The binder covered a surface of the target made of a short helical stretch, the loop after it and a neighboring loop near the start of the chain. The target was a heavy-metal-associated domain-containing protein from Geothrix, and the binder was an antibody Fv. All structures and binding changes here came from a model's predictions, not from experiments.

Target sequence: MSSSITLSVPTMTCGHCVSTIRKALLGLGLAEARIDLKAKEVRIAAPASAVPGVLAALSAEGYPATTL

Starting heavy and light chains: VH: QVQLVQSGAEVKKPGSSVKVSCKASGGTSLIHADIWVRQAPGQGLEWMGRIISELGRINYAQKFQGRVTITADKSTTTAYMELSSLRSEDTAVYYCARMYFYNGPYGLSDWGQGTLVTVSS VL: DIQMTQSPSTLSASVGDRVTITCRASQSVGSYLAWYQQKPGKAPKLLIYKASSLYSGVPSRFSGSGSGTEFTLTISSLQPDDFATYYCQQSAGRTSTFGQGTKLEIK

Folding the sequences together gives this model.
Amino acid sequence: MSSSITLSVPTMTCGHCVSTIRKALLGLGLAEARIDLKAKEVRIAAPASAVPGVLAALSAEGYPATTL
Amino acid sequence: QVQLVQSGAEVKKPGSSVKVSCKASGGTSLIHADIWVRQAPGQGLEWMGRIISELGRINYAQKFQGRVTITADKSTTTAYMELSSLRSEDTAVYYCARMYFYNGPYGLSDWGQGTLVTVSS
Amino acid sequence: DIQMTQSPSTLSASVGDRVTITCRASQSVGSYLAWYQQKPGKAPKLLIYKASSLYSGVPSRFSGSGSGTEFTLTISSLQPDDFATYYCQQSAGRTSTFGQGTKLEIK
């Protein structure tokens, strides 16, 4: 089942970044993701097996991320 | 453990195009980026572009935008880089490489052997 | 594109020396920096990823540090096999950039 996974996104520095990241996550079916611009973190509800695909999608948009 | 095997050396005339292949064997089903890097004689490494074929996403370095085309064929596990309008300055060894996405980016852990492309009149 | 500047361009050292190579980015790259070793006629080899993570099979005398704009690669006790050219690479965006390289030569 899904688990809560927190991603560090150090290049997420502005509101435009948040919009781009949210759009990418929506394209993956992760509409309920929480984006914390101040902490530069994204929390998703997804199985562990989905994480590499999320990281690749964020990288493709210019927001490489690391699991915490 | 993935092996990346590239197509053989090529000699090209100015104004023509070259297409270099990079076939993966012994690979994994993990999502990855296929990256192209070149190195002119006696010079440093130059990042050209990448494809994340599972997502259909491609990014090119600004210097090569408009001249480089990167593609992949999942059925043959082969990536391709085509460079058009060749000039003598494009003489270089062209490498393919892979970056994986396990819990973050891993750097370029797998490299092909390189393909020498010589552009001369 | 983010510019990556390595220093020094050439470094002369003896077996057993501790050496440090520096890489500076024109803007923050977070921790998304890798280090590579390359010998003549061969493809580069990954040494360090995510600034400080040692890649599998790389000797522990190699270490990386830094974040943001300034990064170092350290070899704690230089061995004969370590004479090579070293490159840093940032991967903080859609595209990537290598530093110009540091050639490590025997003194």
């Amino acid at each position: 089942m899904s688990s809560s996974i927190t991603l560090s996104v150090p290049t997420m520095t502005c509101g435009h970044c948040v919009s781009t990241i949210r759009k990418a996550l929506l394209g993956l079916g992760l509409a309920e993701a929480r984006i914390d611009l101040k902490a530069k973190e994204v929390r998703i509800a997804a199985p562990a097996s989905a994480v590499p695909g999320v990281l690749a999608a964020l990288s493709a948009e210019g927001y490489p991320a690391t699991t915490l | 453990q993935v092996q990346l095997v590239q197509s053989g050396a090529e000699v090209k005339k100015p104004g023509s195009s070259v297409k270099v292949s990079c076939k993966a064997s012994g690979g994994t089903s993990l999502i990855h980026a296929d990256i192209w890097v070149r190195q002119a004689p006696g010079q440093g490494l130059e990042w050209m572009g990448r494809i994340i074929s599972e997502l259909g996403r491609i990014n090119y370095a600004q210097k090569f935008q408009g001249r480089v085309t990167i593609t992949a064929d999942k059925s043959t596990t082969t990536a391709y880089m085509e460079l058009s309008s060749l000039r003598s300055e494009d003489t270089a060894v062209y490498y393919c490489a892979r970056m994986y996405f396990y819990n973050g980016p891993y750097g370029l852990s797998d490299w092909g052997q390189g393909t020498l492309v010589t552009v001369s009149s | 594109d983010i510019q990556m500047t390595q220093s020094p361009s050439t470094l002369s050292a003896s077996v057993g020396d501790r050496v440090t190579i520096t890489c500076r980015a024109s803007q923050s790259v977070g921790s998304y920096l890798a280090w590579y070793q390359q010998k003549p006629g061969k493809a580069p080899k990954l040494l360090i990823y995510k600034a400080s993570s040692l890649y599998s099979g790389v000797p522990s005398r190699f270490s990386g540090s830094g974040s943001g704009t300034e990064f170092t690669l350290t070899i704690s006790s230089l061995q004969p096999d370590d004479f090579a050219t070293y490159y840093c690479q940032q991967s903080a965006g859609r595209t990537s950039t290598f530093g110009q390289g540091t050639k490590l030569e025997i003194k």

Numbering is sequential along each chain. The target's helix ran from P52 to E61, with P64 through T67 beyond it and P10 and T11 on the neighboring loop. Each step was compared with the baseline, the best design so far.

## Step 1: Light-chain 32

The first mutation was Y to R at light-chain position 32, in CDR-L1. The tyrosine had packed against target P10, P64 and A65 and hydrogen-bonded to T66 and the P64 backbone.

The predicted effect on binding was strongly negative. The model could not place the variant with confidence. A flexible, charged arginine was probably a poor substitute for a flat ring against prolines.

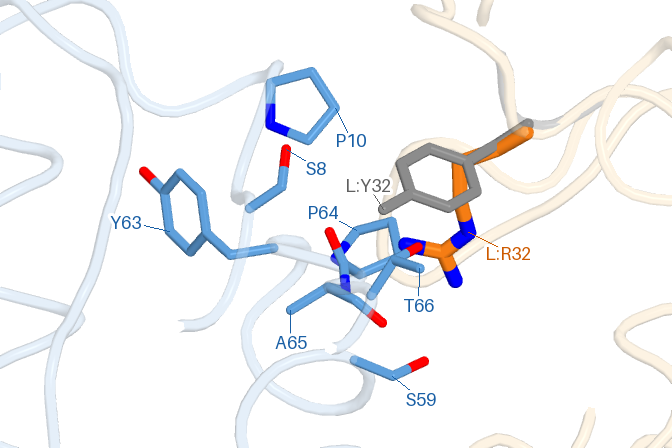
Light-chain Y to R at position 32, overlaid on the earlier pose, with the old side chain gray, the new one orange and target residues including P10 and P64 blue. In every panel, a dashed line is a polar contact in that particular model; the text counts only contacts that most of the models share.

## Step 2: Light-chain 32 again

The same tyrosine, resting on target P10, P64 and A65, was changed from Y to D.

With this mutation, contact with the target was expected to weaken sharply. No reliable complex emerged. Since either charge fared badly, the patch likely needed nonpolar surface.

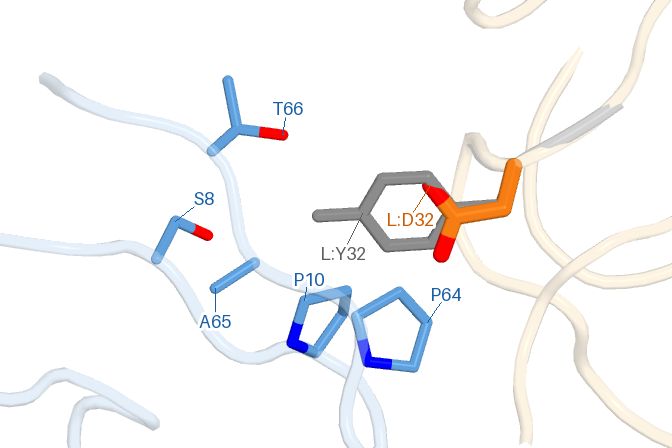
Light-chain Y to D at position 32, overlaid on the earlier pose near target P10, P64 and T66.

## Step 3: Heavy-chain 104

Next came G to T at heavy-chain position 104, in CDR-H3. The glycine had only grazed target L55, A65 and T66.

This yielded a much looser predicted binder, with an uncertain pose. Threonine branches close to the backbone and may have strained the loop, but no contacts were available to check this.

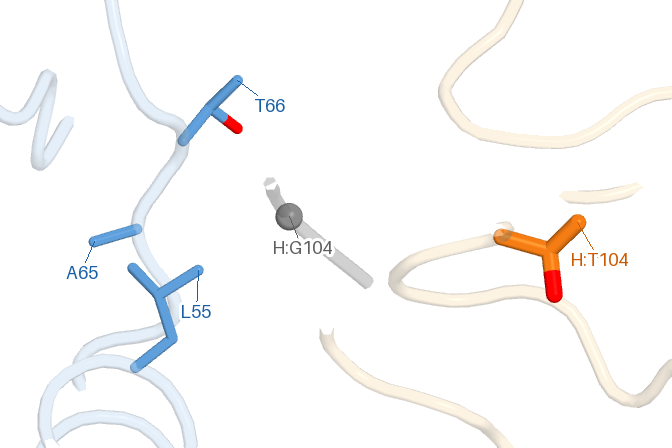
Heavy-chain G to T at position 104, overlaid on the earlier pose near target L55, A65 and T66.

## Step 4: CDR-H2, CDR-H3 and CDR-L3

The heavy chain took R to K at position 57, N to S at 103 and G to T at 104, and the light chain G to E at 93. R57 had packed on target A60 and formed a salt bridge with E61, while N103 had hydrogen-bonded to T67. The glycines had made only glancing contact.

Carrying these, the binder was predicted to bind far worse than the baseline, and it found no dependable pose. T104 had been damaging alone, so little could be learned about the others.

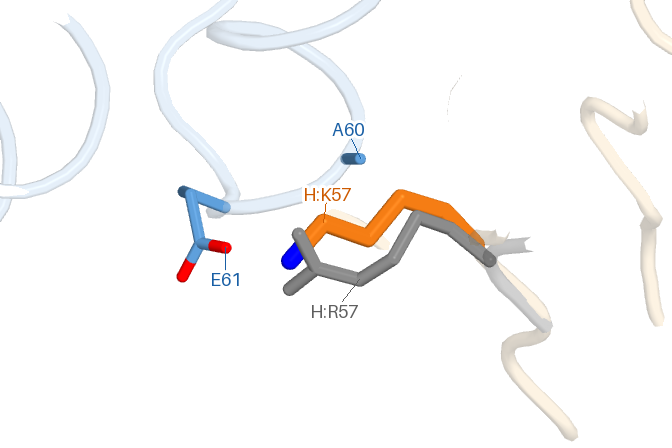
Heavy-chain R to K at position 57, overlaid on the earlier pose near target A60 and E61.

## Step 5: Heavy-chain 52

This step tried I to V at heavy-chain position 52, a CDR-H2 residue packed against target A60.

Predicted affinity fell far below the baseline, and the complex became uncertain. Valine is only one carbon smaller, but target alanines offer little side chain, so the binder may have had to supply the reach.

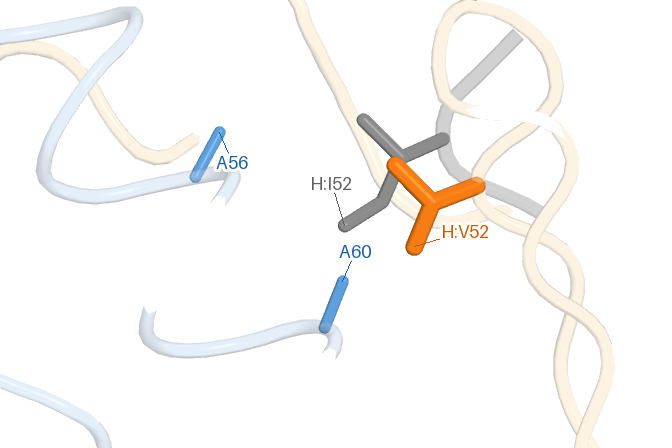
Heavy-chain I to V at position 52, with target A56 and A60.

## Step 6: Heavy-chain 31

The mutation was I to G at heavy-chain position 31, in CDR-H1, where isoleucine had lain against target P52 and A56.

The modeled complex suggested much looser binding. Glycine merely brushed P52, and a new hydrogen bond from light-chain R94 to the target's A60 backbone did not compensate. Lost hydrophobic cover on the helix was the likely cause.

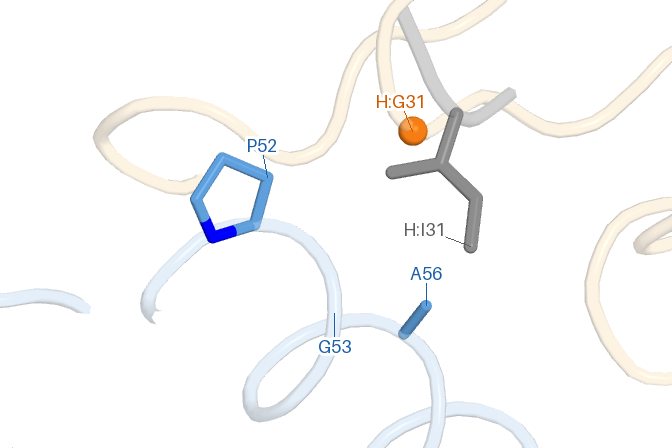
Heavy-chain I to G at position 31, with target P52, G53 and A56.

## Step 7: Heavy-chain 50 and 102, light-chain 30 and 91

The heavy chain received R to S at position 50 and Y to F at 102, and the light chain G to R at 30 and S to Y at 91. R50 had hydrogen-bonded to target S59. Y102 and S91 had been marginal contacts, and G30 had touched nothing steadily.

The predicted effect was negative. S50 lost the target, while F102 and Y91 stayed marginal. Light-chain R30 packed on target P10 and bonded to its backbone, but sat near the like-charged K40. That repulsion or the lost S59 bonds may have outweighed the gains.

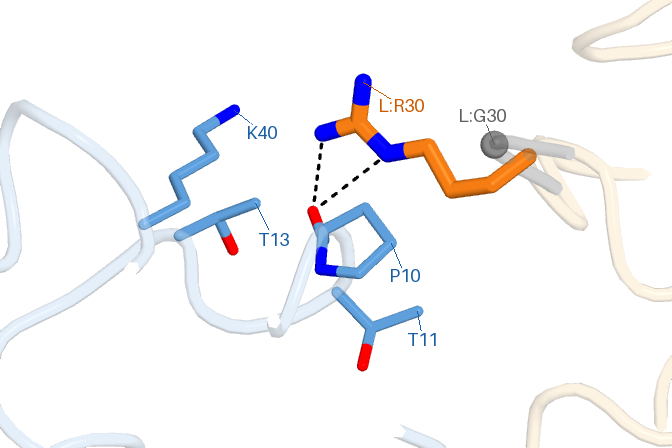
Light-chain G to R at position 30, with target P10, T11 and K40.

## Step 8: CDR-H2 and the light chain

The mutations were L to I at heavy-chain position 55, R to Q at heavy-chain 57, Y to K at light-chain 32 and A to V at light-chain 92. L55 had covered target A56 and A57, R57 had paired with E61, Y32 had lain on the prolines, and A92 had skimmed T11, G62 and P64.

Together they were expected to weaken contact greatly, and no trustworthy pose resulted. Another charge at light-chain 32 was a plausible cause, though not an isolated one.

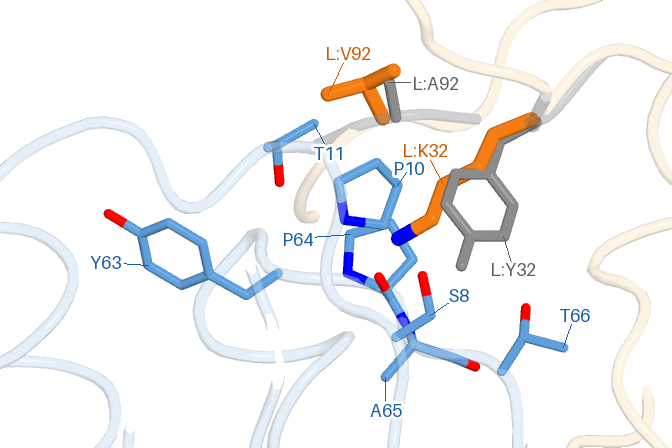
Light-chain Y to K at position 32 and A to V at 92, overlaid on the earlier pose near target P10, T11 and P64.

## Step 9: Heavy-chain 57 and 102, light-chain 32 and 92

The heavy chain took R to T at position 57 and Y to T at 102, and the light chain Y to D at 32 and A to F at 92. This replaced R57 at target E61, Y32 at the prolines and two peripheral residues.

The set yielded a far looser predicted binder that the model could not dock convincingly. D32 alone had done the same, which masked the other mutations.

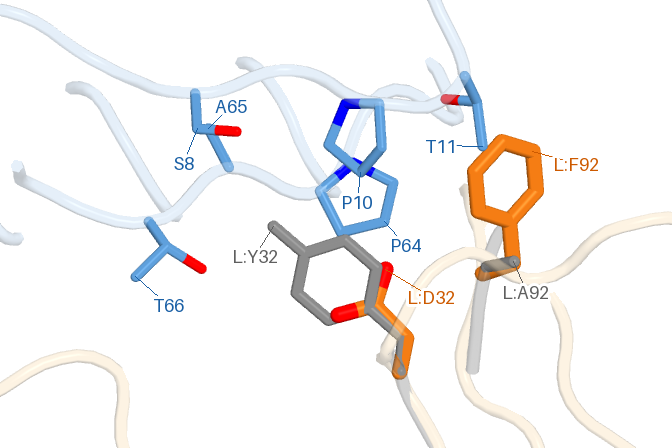
Light-chain Y to D at position 32 and A to F at 92, overlaid on the earlier pose near target P10, T11 and P64.

## Step 10: Light-chain 30

Here the mutation was G to F at light-chain position 30, which had made no lasting contact.

Carrying it, the binder was predicted to bind better, and it became the baseline. The ring packed on target P10 and T11, and heavy-chain I31 gained contact with G53. Phenylalanine probably helped by covering unused surface without bringing a charge near K40.

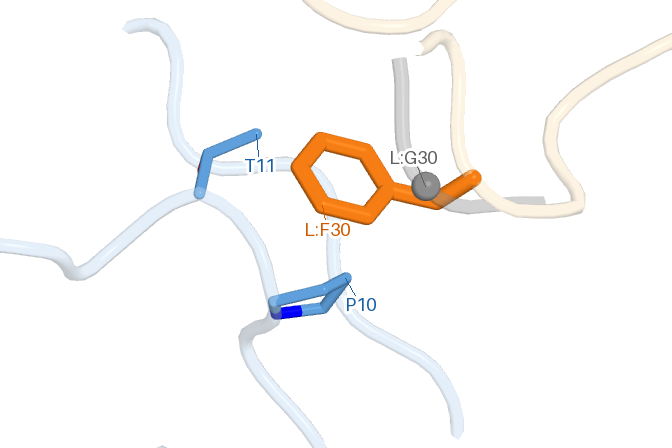
Light-chain G to F at position 30, with target P10 and T11.

## Step 11: Light-chain 92

A to V at light-chain position 92, in CDR-L3, was now tried alone. Alanine had skimmed target T11, G62 and P64.

Predicted affinity stayed about level, and the baseline was kept. Valine skimmed the same residues, apparently fitting without adding useful packing.

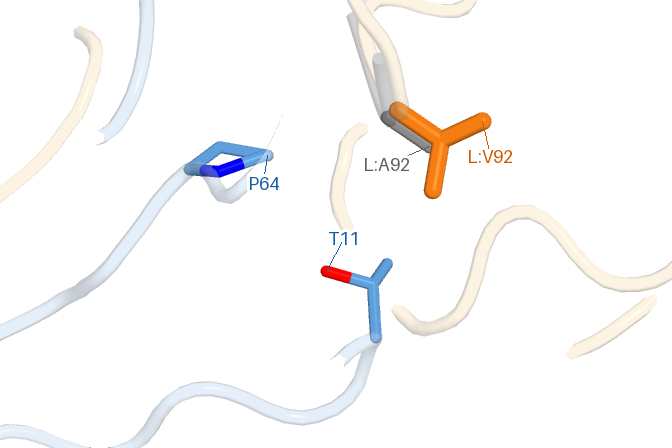
Light-chain A to V at position 92, with target T11 and P64.

## Step 12: Heavy-chain 53, 102 and 104, light-chain 92

The heavy chain received S to A at position 53, Y to D at 102 and G to Y at 104, and the light chain A to V at 92. S53 had made no stable contact, Y102 had grazed target V51, P52 and L55, and G104 and A92 had been peripheral.

The modeled complex suggested tighter binding, so all four mutations entered the baseline. D102 packed on target P52 and L55, while A53 and Y104 stayed off the target and V92 remained marginal. Heavy-chain N103 lost its hydrogen bonds to T67, but Y106 now packed on P64 and A65 and bonded to the A65 backbone. CDR-H3 seemed to have rearranged, though no single mutation could be credited. Position 104 evidently did not require glycine in this setting.

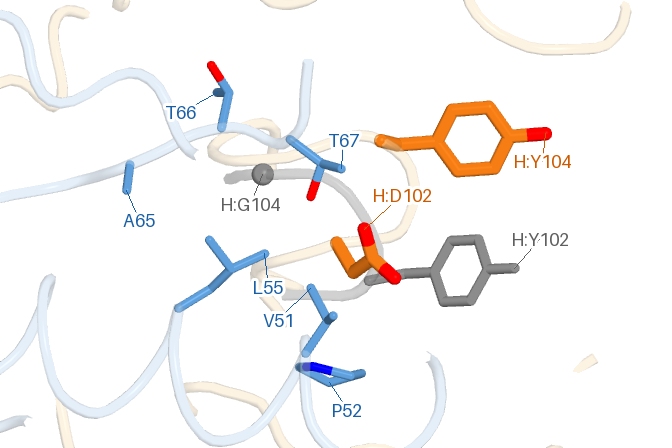
Heavy-chain Y to D at position 102 and G to Y at 104, with target P52, L55 and A65 through T67.

## Step 13: Heavy-chain 30, 50 and 104, light-chain 32

The heavy chain took L to E at position 30, R to Y at 50 and Y back to G at 104, and the light chain Y to F at 32. L30 and Y104 had lacked steady contacts. R50 had bonded to target S59, and Y32 had packed on P10 and P64 and bonded to the P64 backbone.

The predicted effect was positive, and this became the baseline. F32 packed on target P10, P64, A65 and T66, suggesting that the ring mattered more than the hydroxyl. E30 and G104 stayed clear, and Y50 only brushed S59 and A60. Heavy-chain Y106 took over hydrogen bonding to S59, N59 bonded to the A60 backbone, and I52 shifted from A60 to A56. The gain belonged to the set as a whole.

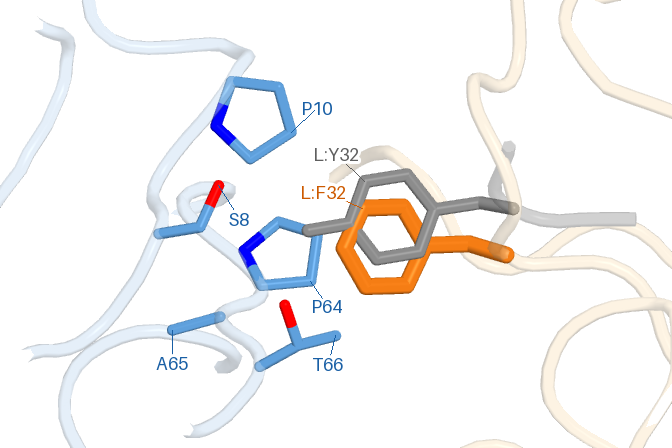
Light-chain Y to F at position 32, with target P10, P64, A65 and T66.

## Step 14: A different ring at light-chain 32

The mutation was F to W at light-chain position 32, whose ring had spanned target P10 and P64 through T66.

Contact was expected to weaken markedly. Tryptophan kept P64 through T66 but lost P10, and heavy-chain D102 came off P52. The larger ring may have shifted the binder's seating.

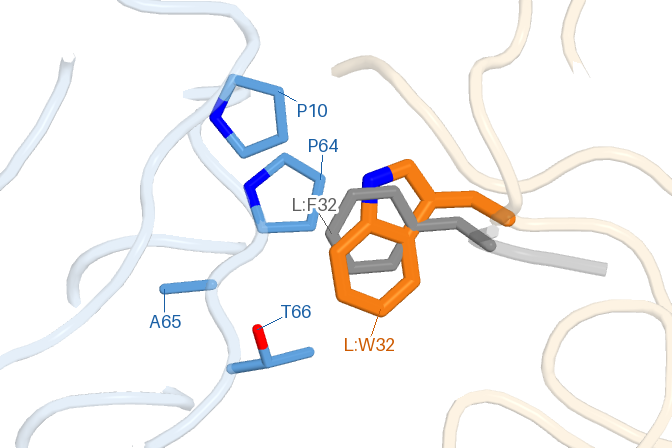
Light-chain F to W at position 32, with target P10, P64, A65 and T66.

## Step 15: CDR-H2 and light-chain 30

The heavy chain received Y to L at position 50, L to Y at 55 and N to I at 59, and the light chain F to D at 30. Y50 had brushed the target helix, L55 had covered A56 and A57, N59 had bonded to A60, and F30 had covered P10 and T11.

These yielded a looser predicted binder. Y55 extended to target A60, but L50 and I59 made no steady contact, and D30 kept only P10. Losing the backbone hydrogen bond and the T11 packing may both have contributed.

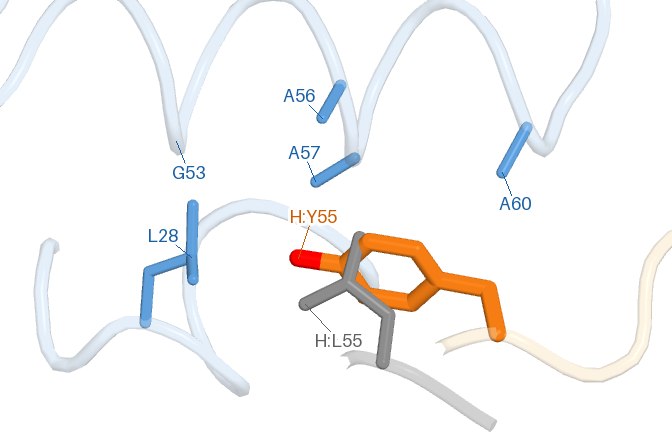
Heavy-chain L to Y at position 55, with target A56, A57 and A60.

## Step 16: Heavy-chain 54 and 102, light-chain 30 and 32

The heavy chain took E to D at position 54 and D to Y at 102, and the light chain F to G at 30 and F to Y at 32. E54 had been off the target, D102 had packed on P52, and the phenylalanines had covered the target's loops.

Carrying these, the binder was predicted to bind much worse. D54 and G30 made no stable contact, Y102 only grazed L55, and Y32 packed on just P10 and P64. Heavy-chain N103 regained a bond to T67, but Y106 lost S59 and P64, and F101 lost P52. Restoring three starting residues apparently undid much of the acquired packing.

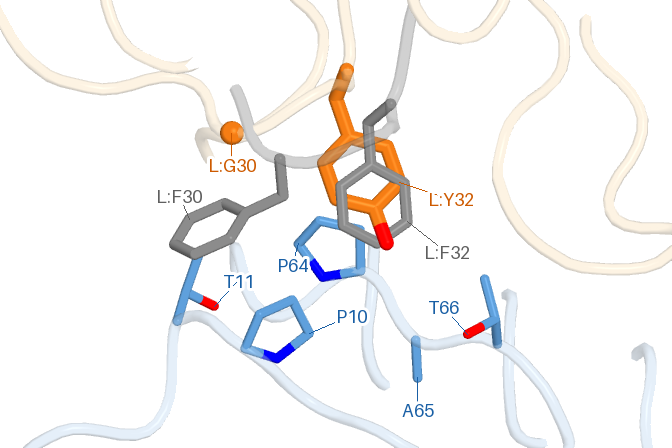
Light-chain F to Y at position 32 and F to G at 30, with target P10, T11 and P64 through T66.

## Step 17: Heavy-chain 57, 102 and 106, light-chain 92

The heavy chain received R to A at position 57, D to T at 102 and Y to R at 106, and the light chain V to Y at 92. R57 had paired with target E61, D102 had packed on P52, Y106 had linked S59 with P64 and A65, and V92 had been peripheral.

Predicted affinity dropped steeply. A57 and T102 were left with glancing contacts, and R106 with no steady one. Y92 reached target T11 and heavy-chain N103 bonded to T67, but these probably could not replace the salt bridge and the Y106 contacts.

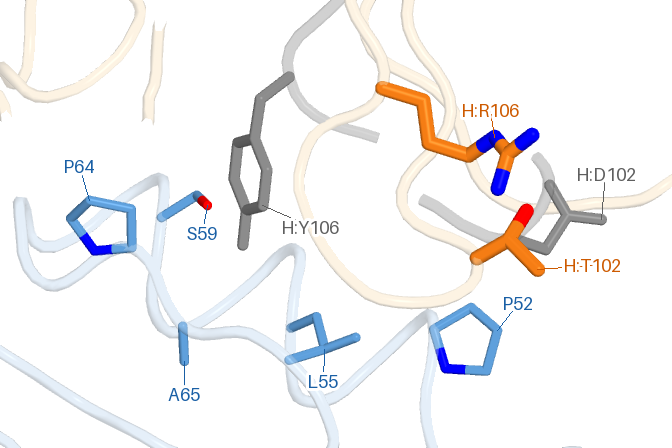
Heavy-chain Y to R at position 106 and D to T at 102, with target P52, L55, S59, P64 and A65.

## The resulting design

The best design came from step 13, with a confidently modeled interface and far better predicted binding than the start. It carried heavy-chain E30, Y50, A53 and D102 and light-chain F30, F32 and V92.

Final sequences: VH: QVQLVQSGAEVKKPGSSVKVSCKASGGTSEIHADIWVRQAPGQGLEWMGYIIAELGRINYAQKFQGRVTITADKSTTTAYMELSSLRSEDTAVYYCARMYFDNGPYGLSDWGQGTLVTVSS VL: DIQMTQSPSTLSASVGDRVTITCRASQSVFSFLAWYQQKPGKAPKLLIYKASSLYSGVPSRFSGSGSGTEFTLTISSLQPDDFATYYCQQSVGRTSTFGQGTKLEIK

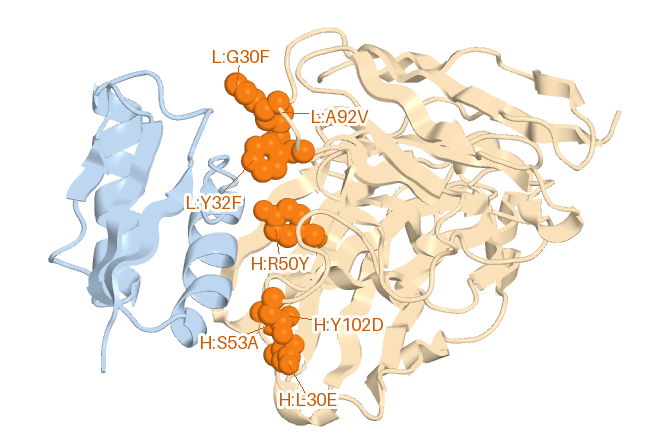
The final complex, with the target pale blue, the binder pale orange and side chains that differ from the start as orange spheres.

The predictions favored nonpolar cover for the target's prolines and alanines. On its loops, that meant phenylalanine at light-chain 30 against P10 and T11, and a six-membered ring at light-chain 32 against P10 and P64. On its helix, heavy-chain I31, I52, L55 and F101 supplied hydrophobic packing, with D102 beside P52.

The favored design also used a few polar anchors: heavy-chain Y106 at target S59 and A65, heavy-chain N59 at the A60 backbone, and heavy-chain R57 and light-chain R94 at E61. Every variant replacing R57 fared badly, though it was never changed alone.

The clearest things to avoid, according to the predictions, were a charge or tryptophan at light-chain 32, shortening heavy-chain I31 or I52, and threonine at heavy-chain 104.